Trying swaps on a nanobody against a DNA alkylation repair protein

The target is a DNA alkylation repair protein from Bacillota: MDKYNKMRILFEQYSNSEKAREMSKYMRNMFKFYGIPTPIRKSLYKDFLKEEKQSKQVDWNFLNQCFQDEHREFQYLVYDYLIKLNKFLSYEDISKIENYIRNKQWWDTIDFFDQELEPLG

The starting nanobody, numbered sequentially along its chain, is: QVQLQESGGGLVQAGGSLRLSCAASGNTDSIDLMGWYRQAPGKEREFVAAIVKDGTTAYADSVKGRFTISRDNAKNTVYLQMNSLKPEDTAVYYCASQAPRYWGQGTQVTVSS

Co-folded model of the target and the binder:
């Protein structure tokens, strides 16, 4: 089973329909949510992100699968992944990140560009 | 490596209470998320409850309001207070950590009518 489907099954296990409805309403029903609180969500993929960083390369196929998922928690995972692996981003990858930002599903992550463009180290 | 040891399972009548404990040992500094899963005979293992170091909790809908998860970070121990138990809560309860990466041996909870 690929990385995206493994993560999807994990998020489904931690779904909370009441919280999902509240989160969606807060975002004016523009996004679906599993309803996973942020501390739990980040803990769910903490080790996964450490393993991904050890590969020293960004898996853009995985990120695109996550980005296409309609649930907002996957958008936050894409953001957290890129932050975690920011040292392995190149100039040509910036256009891929800009495509994510131009998609209005990412409008609340605009600060990511500022963080990625900061000096390494 | 992390080791997880459950305790507190047993037989209890419907409407009763049990408290499960899970002590973590080994390289516990890396452990943030701890929780409980359960597996009834003939069913898949299902999520029950989880808690992170900052105290944020998550519960399966089927146990919300009846079960309370808590933790003692100094002891690396997580507790599951199970109240208003029903026969459908009968299962082997597993302590788990990470997402999940480490599993305990399981402790049997049997709820009789």
């Amino acid at each position: 089973m690929d990385k995206y489907n493994k993560m999807r099954i994990l998020f489904e296990q931690y779904s909370n329909s009441e919280k999902a409805r509240e989160m969606s309403k807060y975002m004016r029903n523009m996004f679906k949510f599993y309803g996973i609180p942020t501390p739990i969500r980040k803990s769910l993929y903490k080790d996964f992100l450490k393993e991904e960083k050890q590969s020293k390369q960004v898996d853009w196929n995985f990120l695109n699968q996550c980005f296409q998922d309609e649930h907002r928690e996957f958008q936050y995972l894409v953001y957290d992944y890129l932050i975690k692996l920011n040292k392995f981003l190149s100039y040509e990858d910036i256009s891929k990140i800009e495509n994510y930002i131009r998609n209005k599903q990412w409008w609340d992550t605009i600060d990511f560009f500022d963080q990625e463009l900061e000096p390494l180290g | 490596q992390v080791q997880l040891q459950e305790s507190g399972g047993g037989l209890v009548q419907a409407g009763g209470s049990l408290r499960l404990s899970c002590a973590a040992s080994g390289n516990t500094d890396s452990i943030d998320l701890m929780g409980w899963y359960r597996q009834a005979p003939g069913k898949e293992r299902e999520f029950v409850a989880a808690i992170v170091k900052d105290g944020t909790t998550a519960y399966a809908d089927s146990v919300k309001g009846r079960f309370t998860i808590s933790r003692d970070n100094a002891k690396n121990t997580v507790y599951l207070q199970m109240n208003s138990l029903k026969p459908e809560d009968t299962a082997v309860y597993y302590c788990a950590s990470q997402a999940p990466r480490y599993w305990g041996q399981g402790t049997q909870v049997t709820v009789s009518s």

All structures and binding effects here are computed estimates that no experiment has tested.

What happens when the binder takes V52I in CDR2 and P100L in CDR3? V52 rests against target P39 and I40, while P100 only grazes target L10. Predicted affinity is far lower, and the starting design remains the baseline. The variant has no reliable pose, so crowding at 52 and a loosened loop at 100 are both just guesses.

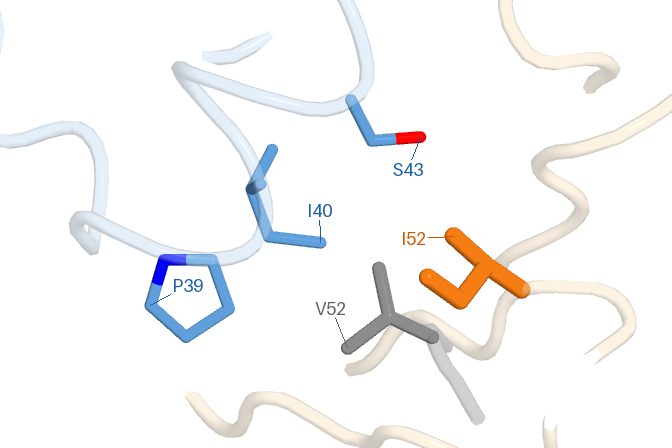
V52I near target P39, I40 and S43, with the old side chain gray, the new one orange and target residues blue. Each close-up shows one of several predicted models, with close polar atoms joined by dashes; the description keeps to bonds found in a majority of the models.

How does A58W fare, putting a large aromatic ring where a small CDR2 residue touches target I40? It underperforms in silico and is dropped. The model cannot place the binder with confidence, perhaps because rigid tryptophan is too bulky here.

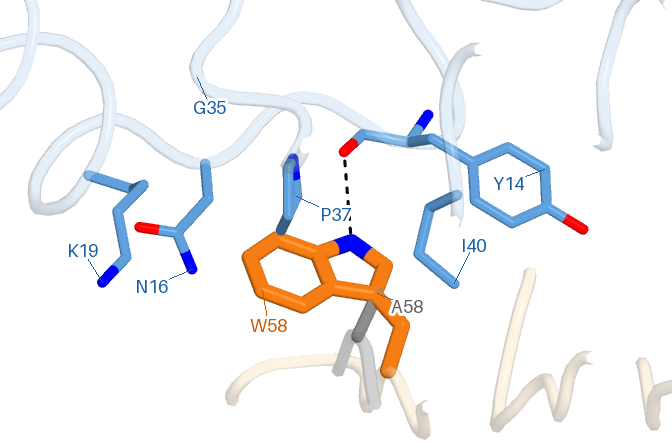
A58W beside target Y14, N16, K19, G35, P37 and I40.

What about A58L with D54Q, replacing that same alanine and a CDR2 aspartate that skims target P39? This trial is predicted to be beneficial and becomes the baseline. L58 reaches target Y14, N16, K19, P37 and I40, and Q54 settles against P39. Binder T56 gains contact with target I40, while binder A50 loses target Y14. Leucine plausibly fills space that alanine leaves empty, though the paired swaps share the credit.

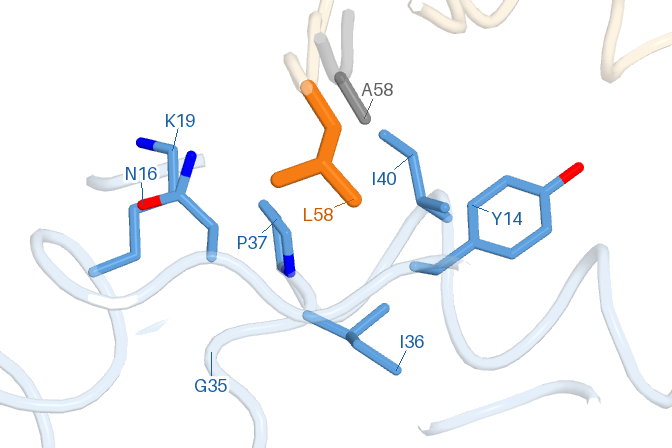
A58L among target Y14, N16, K19, G35, I36, P37 and I40.

What does L33N do in CDR1, where leucine lies against target I40, S43 and L44? Predicted affinity falls sharply, so the baseline stands. No dependable pose emerges. In this background, a polar amide probably cannot make up for the lost hydrophobic contact.

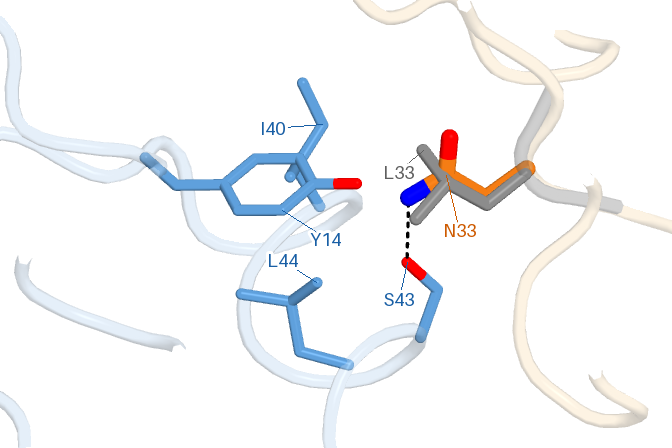
L33N near target Y14, I40, S43 and L44.

And if L33N comes with T57G, removing a CDR2 side chain that brushes target K19, P37 and I40? The pair underperforms badly in silico and is discarded. The pose is again uncertain, and since L33N does this alone, glycine's effect cannot be read.

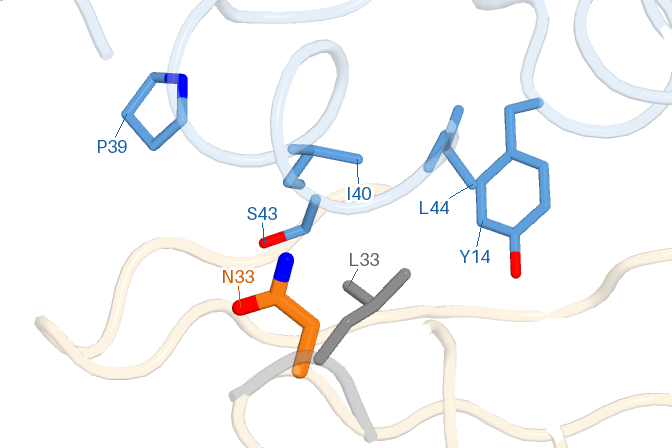
L33N, laid onto the earlier design's pose, near target Y14, P39, I40, S43 and L44.

How do V52Q and T56I compare, given that both old residues touch target P39 and I40, and T56 also meets P37? Together they are predicted to be neutral, and the baseline is kept. Both new side chains retain those partners, and binder D32 gains a salt bridge to target K46. This patch seems to accept some exchange of polar and nonpolar side chains.

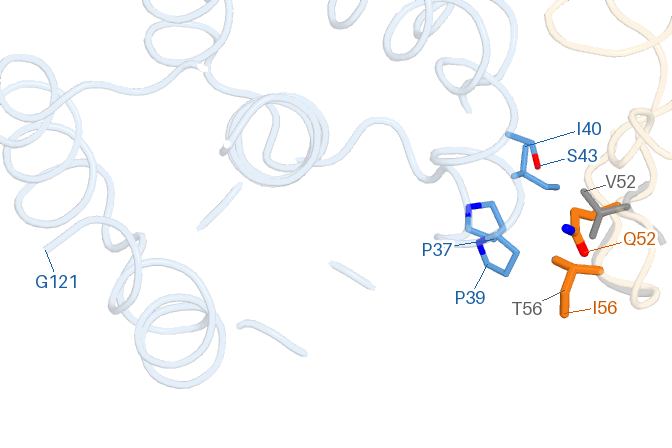
T56I and V52Q with target P37, P39, I40, S43 and G121.

What follows from D32S, L33F and T56G? D32 hydrogen-bonds to target S43, L33 covers target I40, S43 and L44, and T56 sits against target P37, P39 and I40. The combination is predicted to be strongly deleterious and is set aside. With no trustworthy pose, the loss could reflect a shorter side chain at 32, a bulkier one at 33 or a missing one at 56.

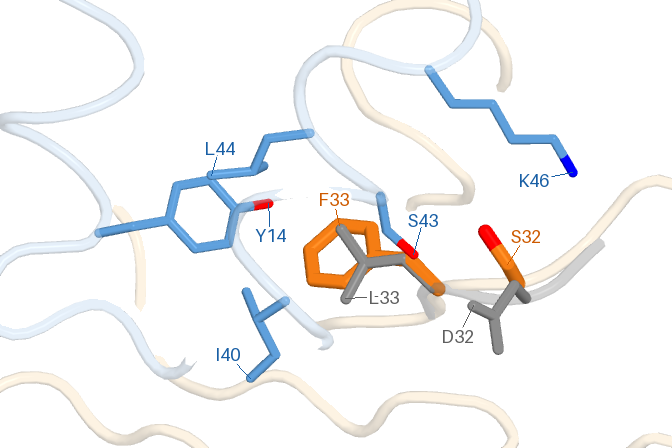
L33F and D32S, laid onto the earlier design's pose, near target Y14, I40, S43, L44 and K46.

Suppose D32E and L33N alter those same two CDR1 contacts, along with Y59D in CDR2, where the backbone hydrogen-bonds to target N16. What then? Predicted affinity is about the same, leaving the baseline in place. E32 has no lasting contact, N33 takes over the hydrogen bond to target S43, and D59 keeps the backbone bond. Binder Q98 replaces A99 against target L44. One or both companion swaps apparently offset the cost of L33N.

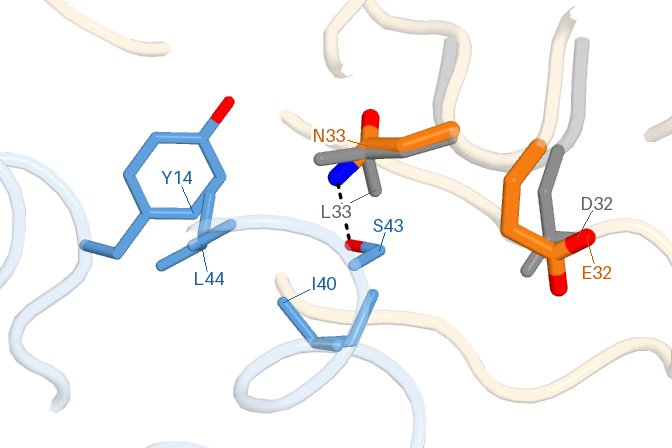
L33N and D32E near target Y14, I40, S43 and L44.

How does D32E do with T57K, changing the hydrogen-bond partner of target S43 and the threonine that grazes target K19, P37 and I40? The variant underperforms in silico and is not kept. E32 touches S43 without the hydrogen bond, and K57 finds no stable partner. The lost bond may matter, as may a positive charge near target K19.

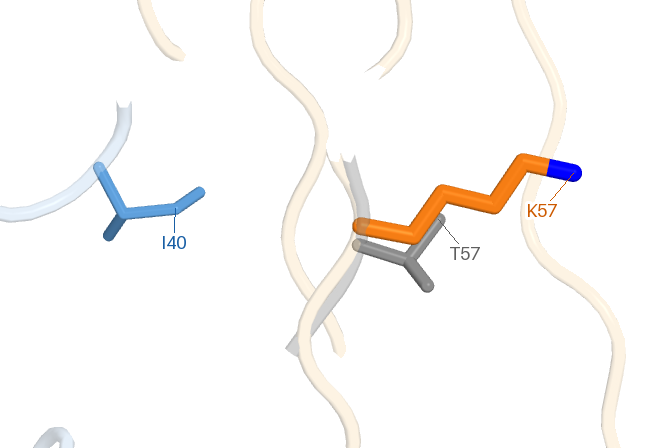
T57K with target I40.

What of T57P, at that lightly touching position, together with R101E in CDR3, where arginine just reaches target D47? Predicted affinity is much lower, and neither swap carries forward. The pose is unresolved. Glutamate might repel D47, and proline might distort the CDR2 backbone.

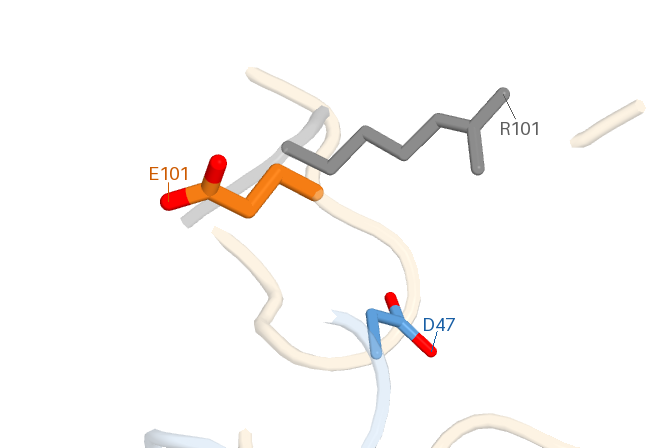
R101E, laid onto the earlier design's pose, beside target D47.

What does T57Y alone make of threonine's faint contact with target K19, P37 and I40? It outperforms the baseline in silico and replaces it. Tyrosine touches the same residues just as lightly, so the contacts do not explain the gain.

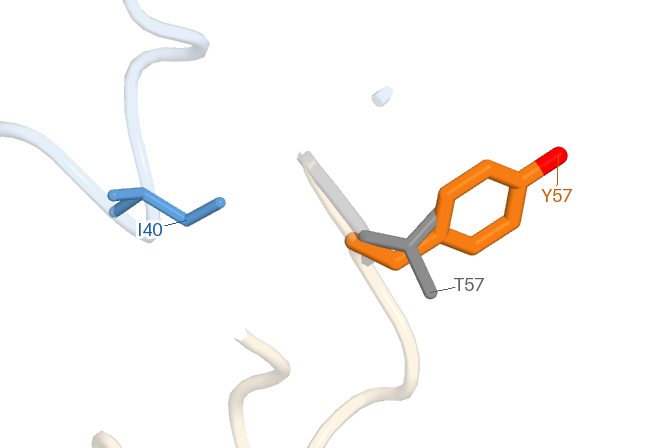
T57Y with target I40.

How does this baseline respond to D32E, L33N and Q54D? D32 bonds to target S43, L33 now meets target Y14 as well as I40, S43 and L44, and Q54 leans on target P39. The trial is predicted to be highly deleterious and is rejected. The binder shifts, none of the new residues holds a contact, and binder A99 leaves target L44. Changing several footholds at once may destabilize the pose.

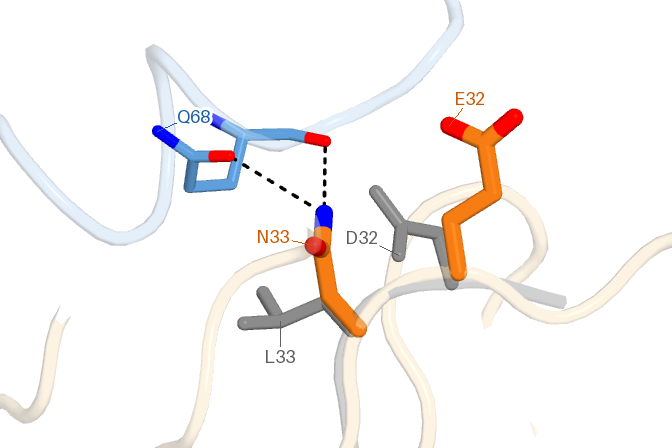
L33N and D32E, with the old binder laid onto the new pose, near target Q68.

What if L33N and Q54D, replacing those same contacts, come instead with Y59D, at the backbone bond to target N16? Predicted affinity is higher, and all three enter the baseline. N33 hydrogen-bonds to target S43, D54 stays against target P39, and D59 adds a side-chain hydrogen bond to N16. Binder A50 regains target Y14, while binder D32 loses its bond to S43 and T56 loses target I40. Y59D is present both times L33N is tolerated, which suggests compensation, but it is never tested alone.

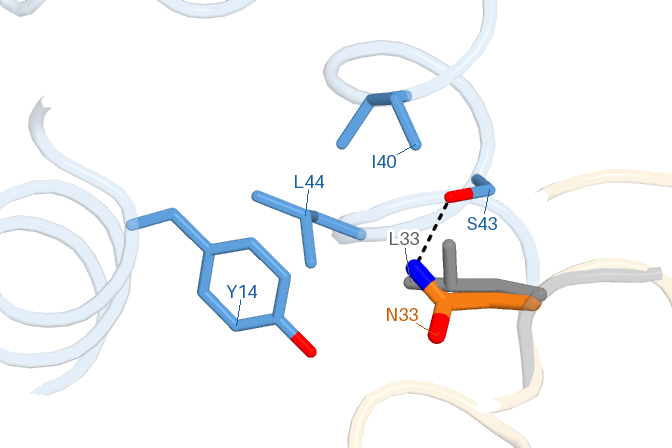
L33N beside target Y14, I40, S43 and L44.

What comes of D54R and R101K, when D54 touches target P39 and R101 now forms salt bridges with target D47 and E51? The pair underperforms by a wide margin in silico, so the baseline holds. No convincing pose appears. Lysine keeps the charge but may not span both acids as arginine does, and the charge reversal at 54 could also be responsible.

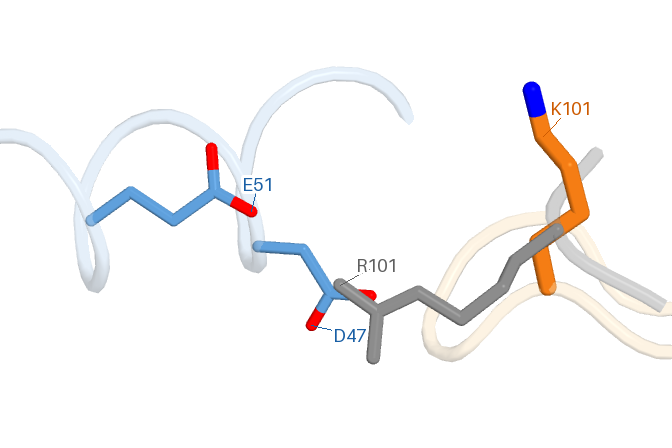
R101K near target D47 and E51.

Where do D54N, Y57M and L58G lead? D54 meets target P39, Y57 skims target K19, P37 and I40, and L58 nestles among target Y14, N16, K19, I36, P37 and I40. Predicted affinity drops steeply, and the swaps are abandoned. The pose moves, binder A99 loses target L44, and N54, M57 and G58 merely brush target P39, P37 and I40, respectively. Emptying leucine's pocket is a likely cause, though it is not isolated.

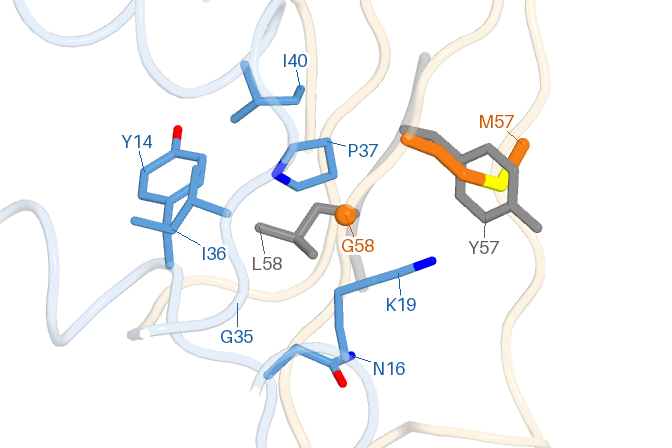
L58G and Y57M near target Y14, N16, K19, G35, I36, P37 and I40.

What is the effect of D32G, now that the aspartate only grazes target S43? It is predicted to be deleterious, and D32 stays. Glycine grazes S43 too, but binder A50 loses target Y14 and binder D54 loses target P39. Binder Q98 gains contact and a backbone hydrogen bond with target L44, while binder A99 moves from L44 to target K46. A more flexible CDR1 may change how the whole binder sits.

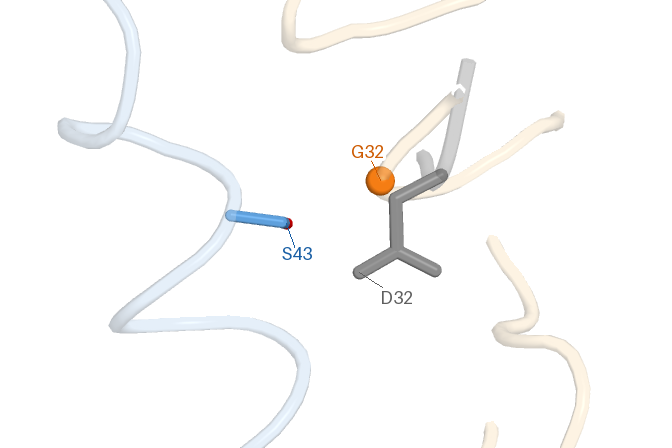
D32G beside target S43.

How do D54Y and L58K fare, replacing the contact with target P39 and the leucine between target Y14, P37, I40 and their neighbors? They underperform severely in silico, and the baseline is unchanged. Without a credible pose the cause is uncertain, but lysine would bring a charge into a largely nonpolar pocket beside target K19.

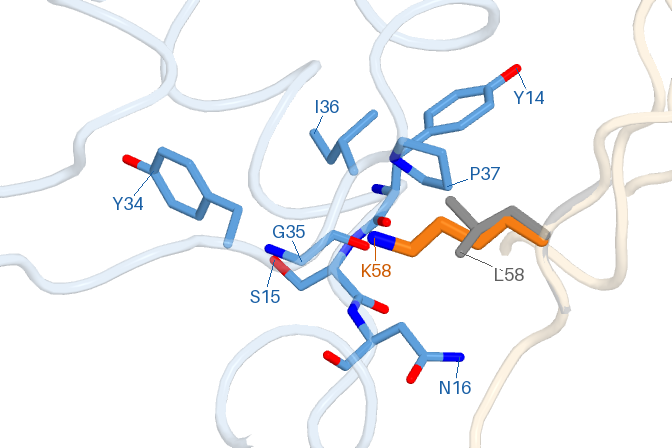
L58K, laid onto the earlier design's pose, near target Y14, S15, N16, Y34, G35, I36 and P37.

The best design overall carries L33N, T57Y, A58L and Y59D, with position 54 back to aspartate. Its predicted affinity is far higher than the starting design's, and its modeled interface is moderately confident.

Its sequence is: QVQLQESGGGLVQAGGSLRLSCAASGNTDSIDNMGWYRQAPGKEREFVAAIVKDGTYLDADSVKGRFTISRDNAKNTVYLQMNSLKPEDTAVYYCASQAPRYWGQGTQVTVSS

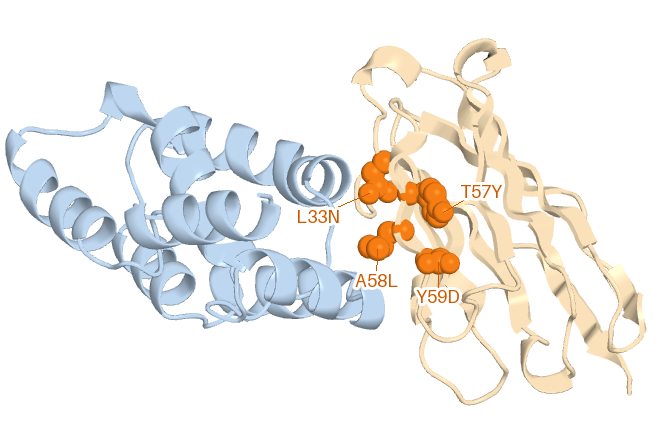
The final complex, with the target pale blue, the binder pale orange and side chains that differ from the start as orange spheres.

The predictions favor a binder that covers target Y14, P37, P39 and I40. Leucine at binder position 58 is central, with V52, D54 and T56 alongside and framework Y37 and F47 against target Y14. Tyrosine is favored at 57, for reasons the contacts do not reveal.

Around that patch, the models favor polar partners: binder D59 for target N16, D61 for target S17, K64 for target E18, Q98 for target D47, and R101 for both D47 and E51. Of these, only 59 and 101 are varied. Position 33 takes either leucine for hydrophobic contact or asparagine for a hydrogen bond to target S43, the latter holding up only in designs that also have D59.

The predictions argue against tryptophan at 58, glycine at 32 and L33N by itself. Glycine or lysine at 58, arginine or tyrosine at 54, and replacing R101 also look unfavorable, though that evidence comes only from combined swaps.